Designing a minibinder against Sitodiplosis mosellana lipase member H-like

The target is the lipase member H-like protein of Sitodiplosis mosellana.

Target sequence: MKEIILLVVFTLATSAMDIEQPKTFFDVQNDVEINLYTLKNPTEPQILVINDTNSIEESHFNRNVPTRIFIHGFQSKGELKTSLTGAYFLKGKKNVNLIGVNWEKASRTFNYLAASRYVEKIGTRAAEFVDFMVDNKIIKLTDLTVIGFSLGAHIAGITGKRVRSGKIPKIVGLDPAKPLFSLDKPDERLDSNDAIHVETIHTSKLGFFDPLGIVSFYPNGGRSQPGCTWDIVRSFFF

Starting binder: MKARQTLLAGGRKETIDAEGDADELVDRLMASIYEEVRRITGANPKPARVDIDIPARTPDGRPEATIRITA

This is the structural model for those sequences.
């Protein structure tokens, strides 16, 4: 018990000892990175900058295809996994804009408690990106799907709550994170009202078991998966 | 490939044998699920639960899925 308490105190103290005040330890305005993947750049992201239309014009962004936003979970690296981008562009040959919301600086630096407290801020920033893209007629909101894993599922829900341009057509929450989220506080989590169609996929006992979407999928009981069932789980992303 | 889909919804049972590549079969499965969810939930949307059972092995090696939809 004392060793755990001492480790927590030491971690907090070392964070507070950053004398060169970074503009904040995690600055949502500058530290949330928007990464674009397309058929032309299937493995190397291009950075899209909110409120900078030149960043879009100089990228491979395609205005004539659907847009999919993916939001990673706790302790994930910010770049989308090659298993995901490979399934989209190398195997699947999907002609879409696949956009990663990279919040790695918070998701990997903080413990779960602290990282979970950024869910609202990250979701608000993602909504600002969506509104920027819609306001500048770069996307039609009707062509948007937002997908989130774990804490990223709740970030996707907050994105839907904060977008001013209208209601997002579809949000998919994969294994929405349970610790520190509750059914009776829908404003803090993914909720069935966050898009026209909210669906959740329950594959692991580590997430919510309760349904959070208008449609909730439970592959093989929703707690663990044999290897051969992952193709169905994969279809919700592709 | 060939696959069997059994849909259980509202006391109804429907079994469909389908053929195609894996992506085509998954797309048909998902389209059938969404169609039946819409039919069960009607004009007044309420949460639907979709349980999908995919056995690891089948007697003839053909993939099978049993879908149970409740609202």
């Amino acid at each position: 018990m004392k060793e755990i308490i001492l480790l927590v105190v030491f971690t907090l103290a070392t964070s507070a000892m950053d004398i060169e005040q970074p503009k904040t330890f995690f600055d949502v305005q500058n530290d949330v990175e928007i990464n674009l993947y397309t058929l032309k750049n299937p493995t190397e992201p291009q950075i899209l900058v909110i409120n900078d239309t030149n960043s879009i014009e100089e990228s491979h962004f395609n205005r004539n295809v659907p847009t999919r936003i993916f939001i990673h979970g706790f302790q994930s690296k910010g770049e989308l996994k090659t298993s995901l981008t490979g399934a989209y562009f190398l195997k699947g040959k999907k002609n879409v804009n696949l956009i990663g919301v990279n919040w790695e600086k918070a998701s990997r630096t903080f413990n779960y408690l602290a990282a979970s407290r950024y869910v609202e801020k990250i979701g608000t920033r993602a909504a600002e990106f969506v509104d920027f893209m819609v306001d500048n007629k770069i996307i039609k909101l009707t062509d948007l799907t937002v997908i989130g894993f774990s804490l990223g599922a709740h970030i996707a829900g907050i994105t839907g709550k904060r977008v001013r341009s209208g209601k997002i057509p579809k949000i998919v929450g994969l294994d929405p994170a349970k610790p520190l989220f509750s059914l009776d506080k829908p404003d803090e989590r993914l909720d069935s009202n966050d898009a026209i169609h909210v669906e959740t996929i329950h594959t692991s006992k580590l997430g919510f078991f309760d349904p959070l979407g208008i449609v909730s999928f439970y592959p093989n009981g929703g707690r663990s998966q044999p290897g051969c069932t992952w193709d169905i789980v994969r279809s919700f992303f592709f | 490939m060939k696959a069997r889909q059994t849909l259980l919804a509202g006391g109804r049972k429907e079994t469909i044998d389908a053929e195609g590549d894996a992506d085509e079969l998954v797309d048909r499965l998902m389209a059938s699920i969404y169609e039946e969810v819409r039919r069960i939930t009607g004009a007044n949307p309420k949460p639907a639960r979709v349980d999908i059972d995919i056995p690891a092995r089948t007697p003839d090696g053909r993939p099978e899925a049993t879908i149970r939809i409740t609202a």

All structures and outcomes here are computed, and none has been tested experimentally.

The first variant changes the binder's alanine 48 to leucine. Ala48 lies in the third strand, whose backbone hydrogen-bonds at this position to the target's Ile214 and Ser216. Predicted binding is essentially unchanged, so the starting design remains the template, the best design so far. Leu48 keeps the same bonds, which need no particular side chain, and the binder's Asp23 gains a salt bridge to target Lys91 without evident benefit.

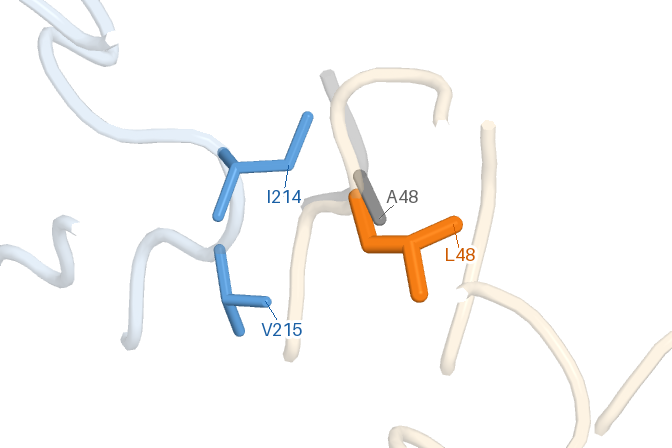
Alanine 48 to leucine beside Ile214 and Val215, with the old side chain gray, the new one orange and target residues blue. Throughout, dashed lines are the polar contacts of just the one model drawn; the description keeps to bonds found in a majority of the models.

Next, proline 47 goes to lysine. This loop residue only grazes the target's Gly213 and Ile214. The mutation is predicted to be harmless but no help, and is not kept. Lys47 brushes the same residues and Ser192, finding no partner for its charge.

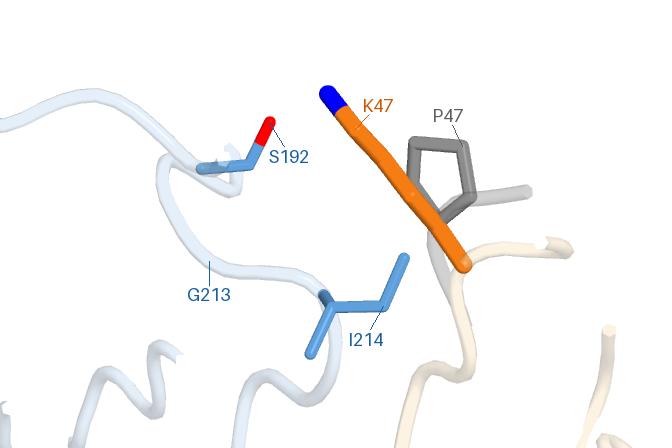
Proline 47 to lysine, with the target's Ser192, Gly213 and Ile214.

Valine 50 to histidine alters a strand residue that pairs through its backbone with the target's Ser216 and Tyr218 and rests against Phe217. Predicted binding is far weaker, and the binder can no longer be placed reliably. A larger, polar ring probably fits poorly where valine offers both a hydrophobic surface and a preference for strands.

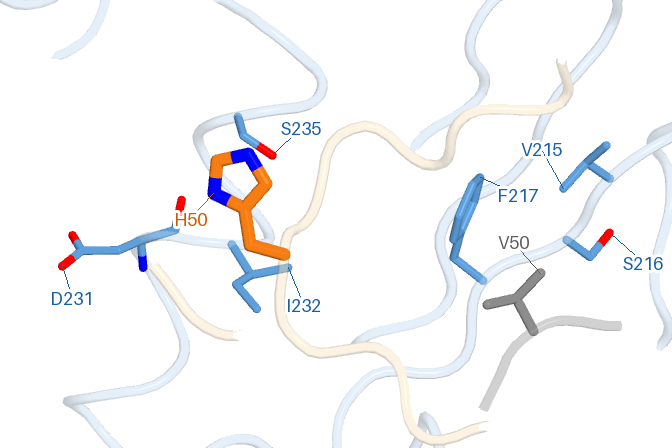
Valine 50 to histidine, overlaid on the earlier pose near the target's Ser216, Phe217 and Ile232.

Alanine 48 to leucine returns alongside alanine 56 to phenylalanine. Ala48 pairs with the target strand, while Ala56, in a loop, just reaches target Cys228. The variant ranks level with the template, which stays. Leu48 preserves the pairing and Phe56 only skims target Pro226, so its ring seems to find little to bury against.

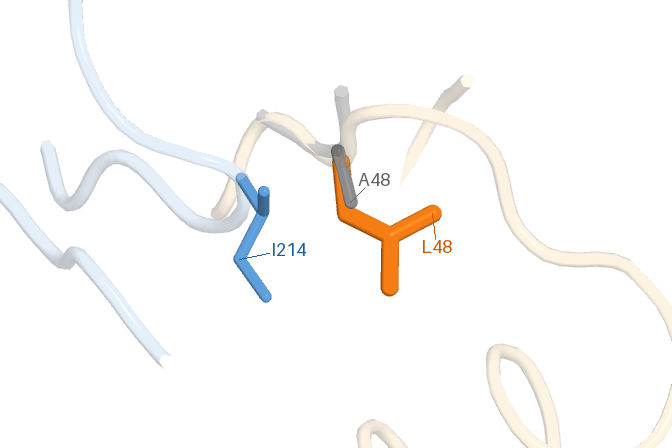
Alanine 48 to leucine, with the target's Ile214.

In the binder's first helix, valine 37 goes to phenylalanine. Val37 sits against the target's Val215. The modelled interaction gets weaker. Phe37 still meets Val215 but adds no partner, which suggests that the space suits a compact side chain.

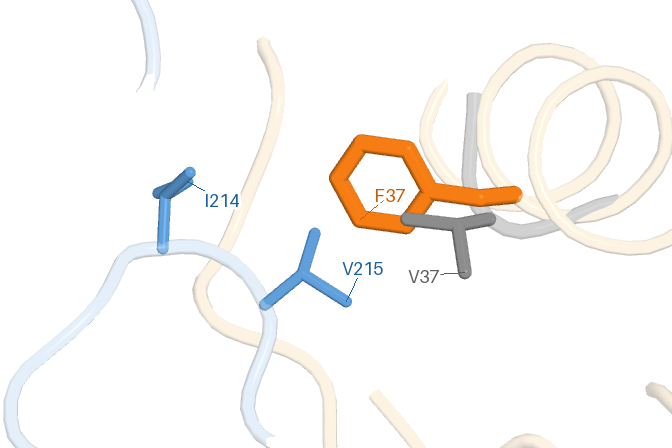
Valine 37 to phenylalanine, with the target's Ile214 and Val215.

Another variant combines proline 47 to aspartate with isoleucine 54 to valine. Pro47 is peripheral, whereas Ile54 lies against the target's Thr229 and Ile232 and hydrogen-bonds through its backbone to Asn220. The pair underperforms in silico. The shorter Val54 loses Thr229, Asp47 makes only glancing contacts, and the binder's Arg49 leaves target Phe209. Either mutation could be responsible.

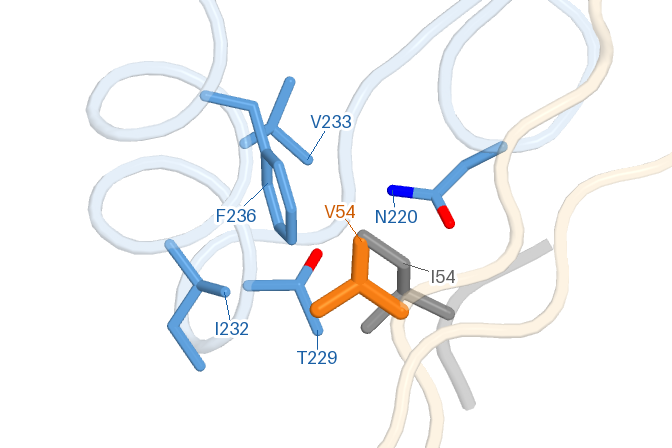
Isoleucine 54 to valine, with the target's Asn220, Thr229 and Ile232.

Threonine 41 to arginine changes a helix residue with no lasting contact to the target. Predicted binding is stronger, and this variant becomes the template. Arg41 lies against the target's Ile214 and hydrogen-bonds to its backbone, apparently spanning a gap that threonine cannot. The binder's Met30 also gains target Phe237, and its Tyr34 gains Lys170 and His197.

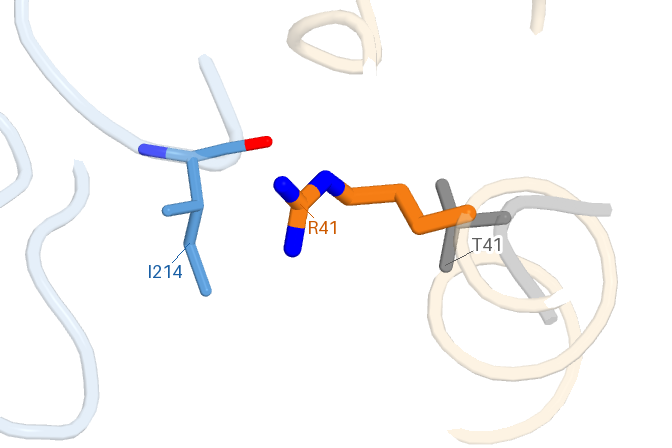
Threonine 41 to arginine, with the target's Ile214.

Proline 47 to lysine is tried on this template, where Pro47 rests on the target's Pro211. It ranks worse. Lys47 only brushes the surrounding target loop, and Arg41 loses its hydrogen bond to Ile214. The rigid proline may help hold this corner of the interface in position.

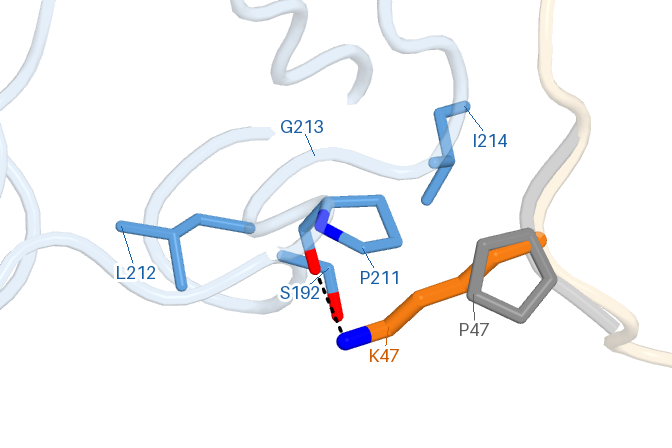
Proline 47 to lysine, with the target's Ser192 and Pro211 through Ile214.

Leucine 29 to valine comes together with arginine 49 to glutamate. Leu29 contacts the target's Phe236, and Arg49 lies across Phe209 and Tyr218. The modelled interaction gets much weaker. Val29 still reaches Phe236, but Glu49 trades Phe209 for Pro211, and the binder's Tyr34 and Arg41 lose hydrogen bonds to target Lys170 and Ile214. Aromatic rings generally favor arginine over glutamate, though the mutations are not tested separately.

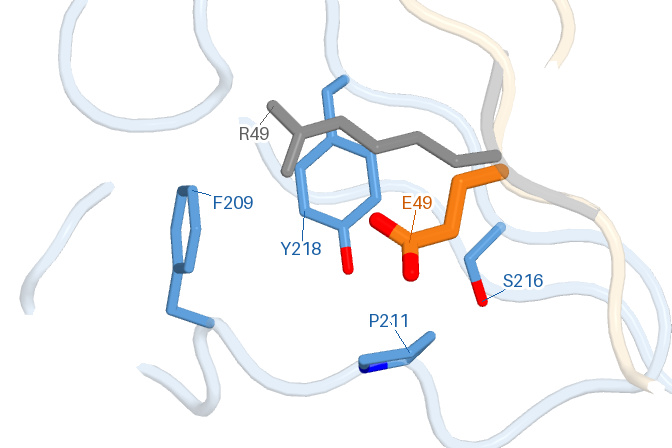
Arginine 49 to glutamate, with the target's Phe209, Pro211 and Tyr218.

The next variant has leucine 29 to methionine and tyrosine 34 to phenylalanine. Leu29 touches the target's Phe236, while Tyr34 hydrogen-bonds to Lys170 and Glu199 and sets its ring against His197, Glu199 and Phe217. Together they are predicted to be very harmful. Phe34 keeps the ring contacts but has no hydroxyl to bond with the charged residues. That is a plausible cause, although Met29 also loses hold of the target.

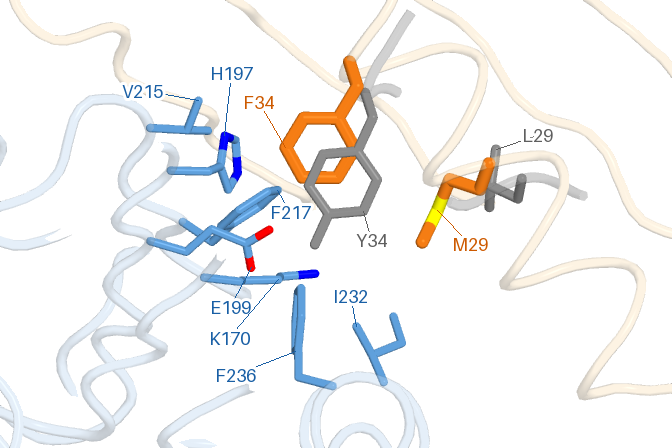
Tyrosine 34 to phenylalanine and leucine 29 to methionine, with the target's Lys170, Glu199, Phe217 and Phe236.

Alanine 48 to tyrosine is paired with arginine 49 to glutamate. In this template Ala48 contacts the target's Val215, and Arg49 covers Phe209 and Tyr218. The variant ranks far worse. Backbone pairing survives, but Tyr48 loses Val215, Glu49 again gives up Phe209, and the binder's helix loses contacts with target Phe236 and Phe237. Glutamate is common to both large drops involving position 49, which casts suspicion on it without proving the case.

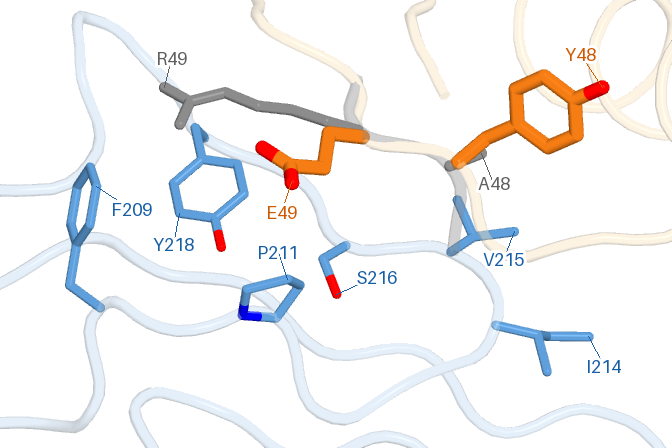
Alanine 48 to tyrosine and arginine 49 to glutamate, with the target's Phe209, Val215 and Tyr218.

Aspartate 27 to glutamate is combined with alanine 48 to leucine. Asp27 makes no stable target contact, while Ala48 pairs with the target strand and touches Val215. This variant outperforms the template in silico and replaces it, carrying Arg41 along. Glu27 just reaches target Lys94, and Leu48 keeps the pairing but not the Val215 contact. The helix appears to shift, with Asp23 forming a salt bridge to target Arg234 and Val26 moving from Phe236 to Asp231. Leu48 alone was neutral on the starting design, but that does not settle which mutation helps here.

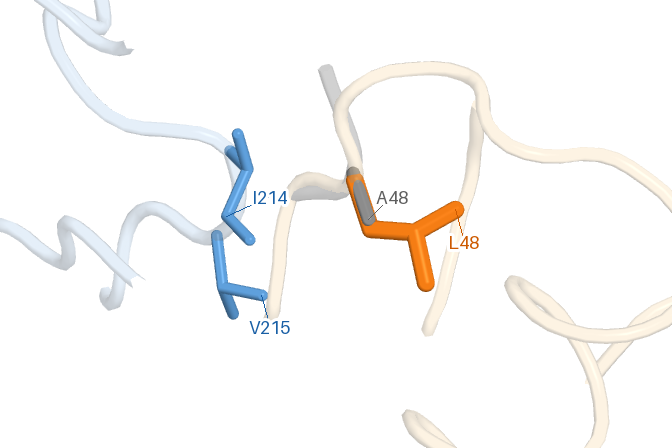
Alanine 48 to leucine, with the target's Ile214 and Val215.

Leucine 48 to phenylalanine follows, with aspartate 51 to glutamate. Leu48 binds through its backbone, and Asp51 grazes the target's Tyr218. Predicted binding is weaker. Phe48 gains target Val215 and Glu51 remains marginal, but the Asp23 salt bridge disappears and the binder's Ile52 leaves target Ile232. Extra bulk may help locally while disturbing the fit farther away.

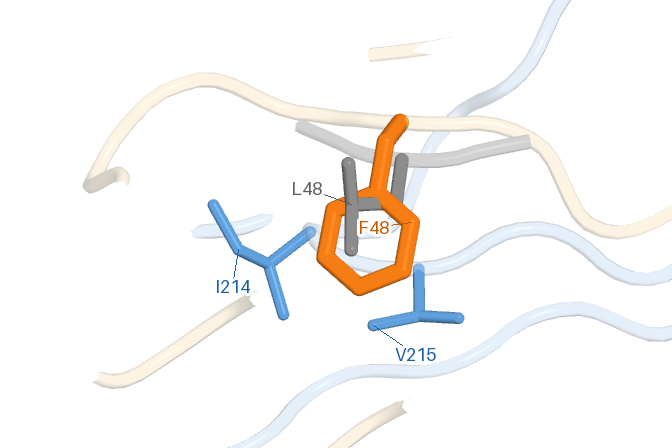
Leucine 48 to phenylalanine, with the target's Ile214 and Val215.

Leucine 8 to glutamate affects the binder's first strand, which does not engage the target at this position. The mutation is predicted to be neutral and is not carried forward. Glu8 also stays clear of the target. The Asp23 salt bridge and the contact between Ile52 and target Ile232 vanish here too, so their loss alone need not explain a drop.

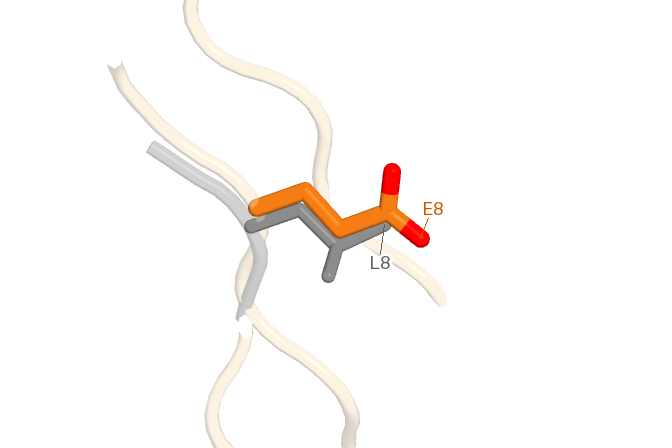
Leucine 8 to glutamate, with no target residue near enough to draw.

Valine 26 to serine is tested with tyrosine 34 to valine. Val26 leans on the target's Asp231, and Tyr34 hydrogen-bonds to Glu199 and contacts Phe217. The variant underperforms in silico. Ser26 only skims target Ser235, Val34 makes no steady contact, and the neighboring Ile33 loses Phe217. Shrinking both side chains probably leaves the helix less well seated.

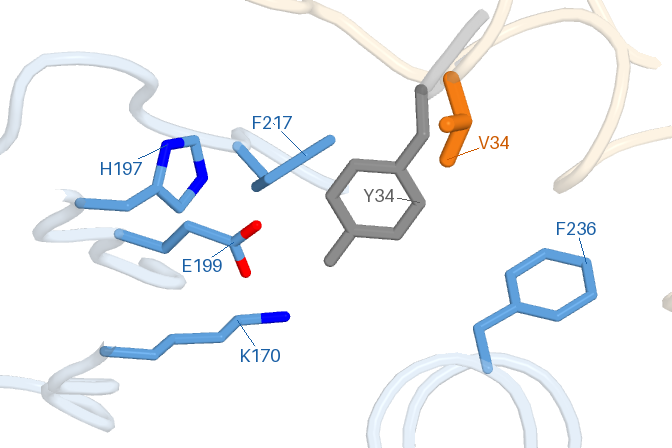
Tyrosine 34 to valine, with the target's Lys170, Glu199 and Phe217.

Valine 26 to tyrosine comes with aspartate 53 to histidine. Val26 contacts the target's Asp231, while Asp53 is only loosely near Asn220 and Gly221. The modelled interaction gets weaker. Yet Tyr26 lies against target Phe236 and hydrogen-bonds to its backbone, and His53 bonds to Asn220. Although Ile52 loses target Ile232, the contacts do not clearly explain the result.

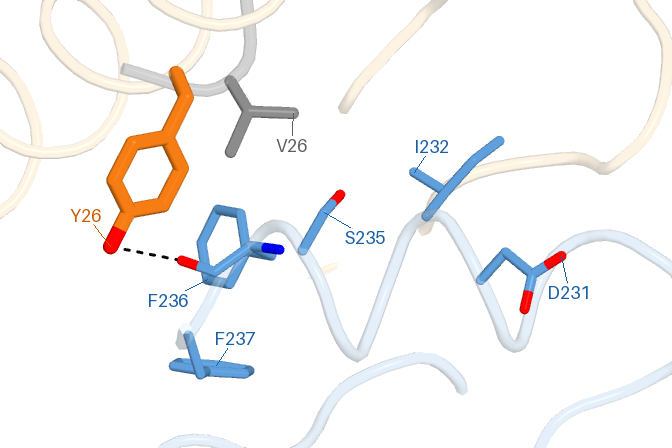
Valine 26 to tyrosine, with the target's Asp231, Ser235 and Phe236.

Proline 47 to lysine is tried on the current template, where Pro47 rests against the target's Ile214. Predicted binding holds about level, and proline stays. Lys47 again makes only light contacts, while the binder's Val26 and Leu29 return to target Phe236. The effect of lysine here seems to depend on the rest of the design.

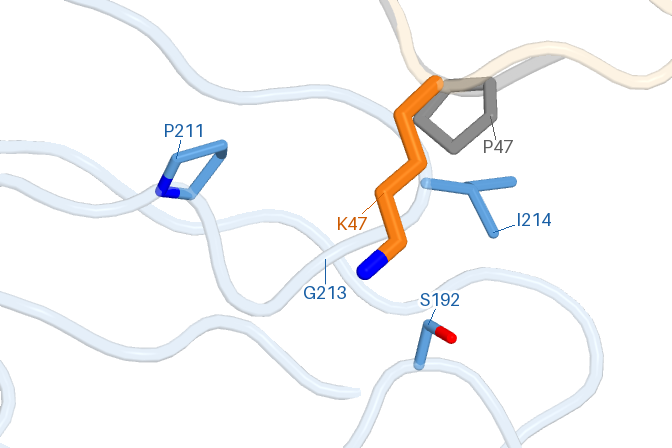
Proline 47 to lysine, with the target's Ser192, Pro211, Gly213 and Ile214.

Arginine 41 to serine changes a residue that in this template lies against the target's Ile214 without a hydrogen bond. It ranks far worse. Like the original threonine, Ser41 has no lasting target contact, and the Asp23 salt bridge is also lost. This supports the inference that arginine's reach matters.

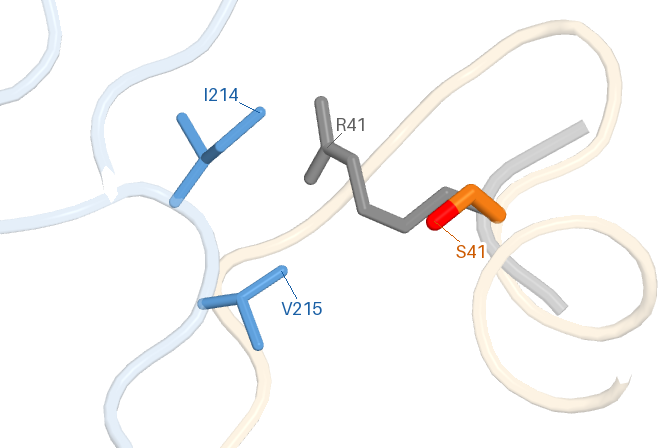
Arginine 41 to serine, with the target's Ile214 and Val215.

The best design overall carries aspartate 27 to glutamate, threonine 41 to arginine and alanine 48 to leucine. It ranks far better than the start, with a confidently predicted interface.

Final binder: MKARQTLLAGGRKETIDAEGDADELVERLMASIYEEVRRIRGANPKPLRVDIDIPARTPDGRPEATIRITA

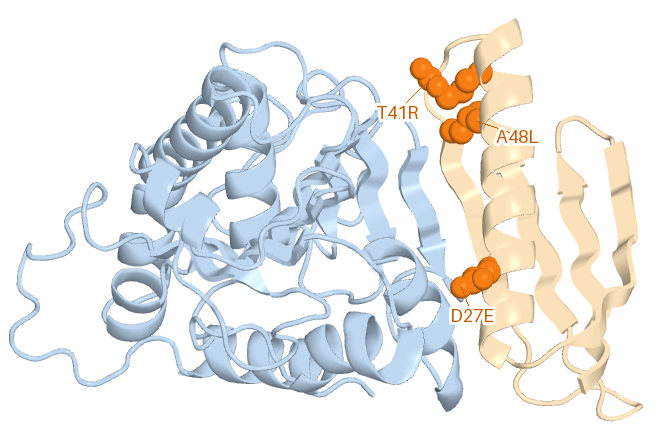
The final complex, with the target pale blue, the binder pale orange and side chains that differ from the start as orange spheres.

The predictions favor a binder whose backbone at positions 48, 50 and 52 pairs with the target's Ile214, Ser216, Tyr218 and Asn220. Hydrophobic side chains cover the adjoining surface: Met30, Ile33 and Val50 on target Phe217, Val37 on Val215, and Ile52 and Ile54 on Ile232. Position 41 is best served by a long arginine that reaches target Ile214, the clearest single gain. Less directly, the predictions favor tyrosine at 34, with its hydroxyl bonded to target Glu199, arginine at 49 against Tyr218, and Glu27 together with Leu48.

They argue against histidine at 50, phenylalanine at 37 and short side chains at 41, and lysine at 47 brings no gain. Glutamate at 49, aromatic rings at 48 and loss of Tyr34 also look best avoided, although each is seen only alongside another mutation.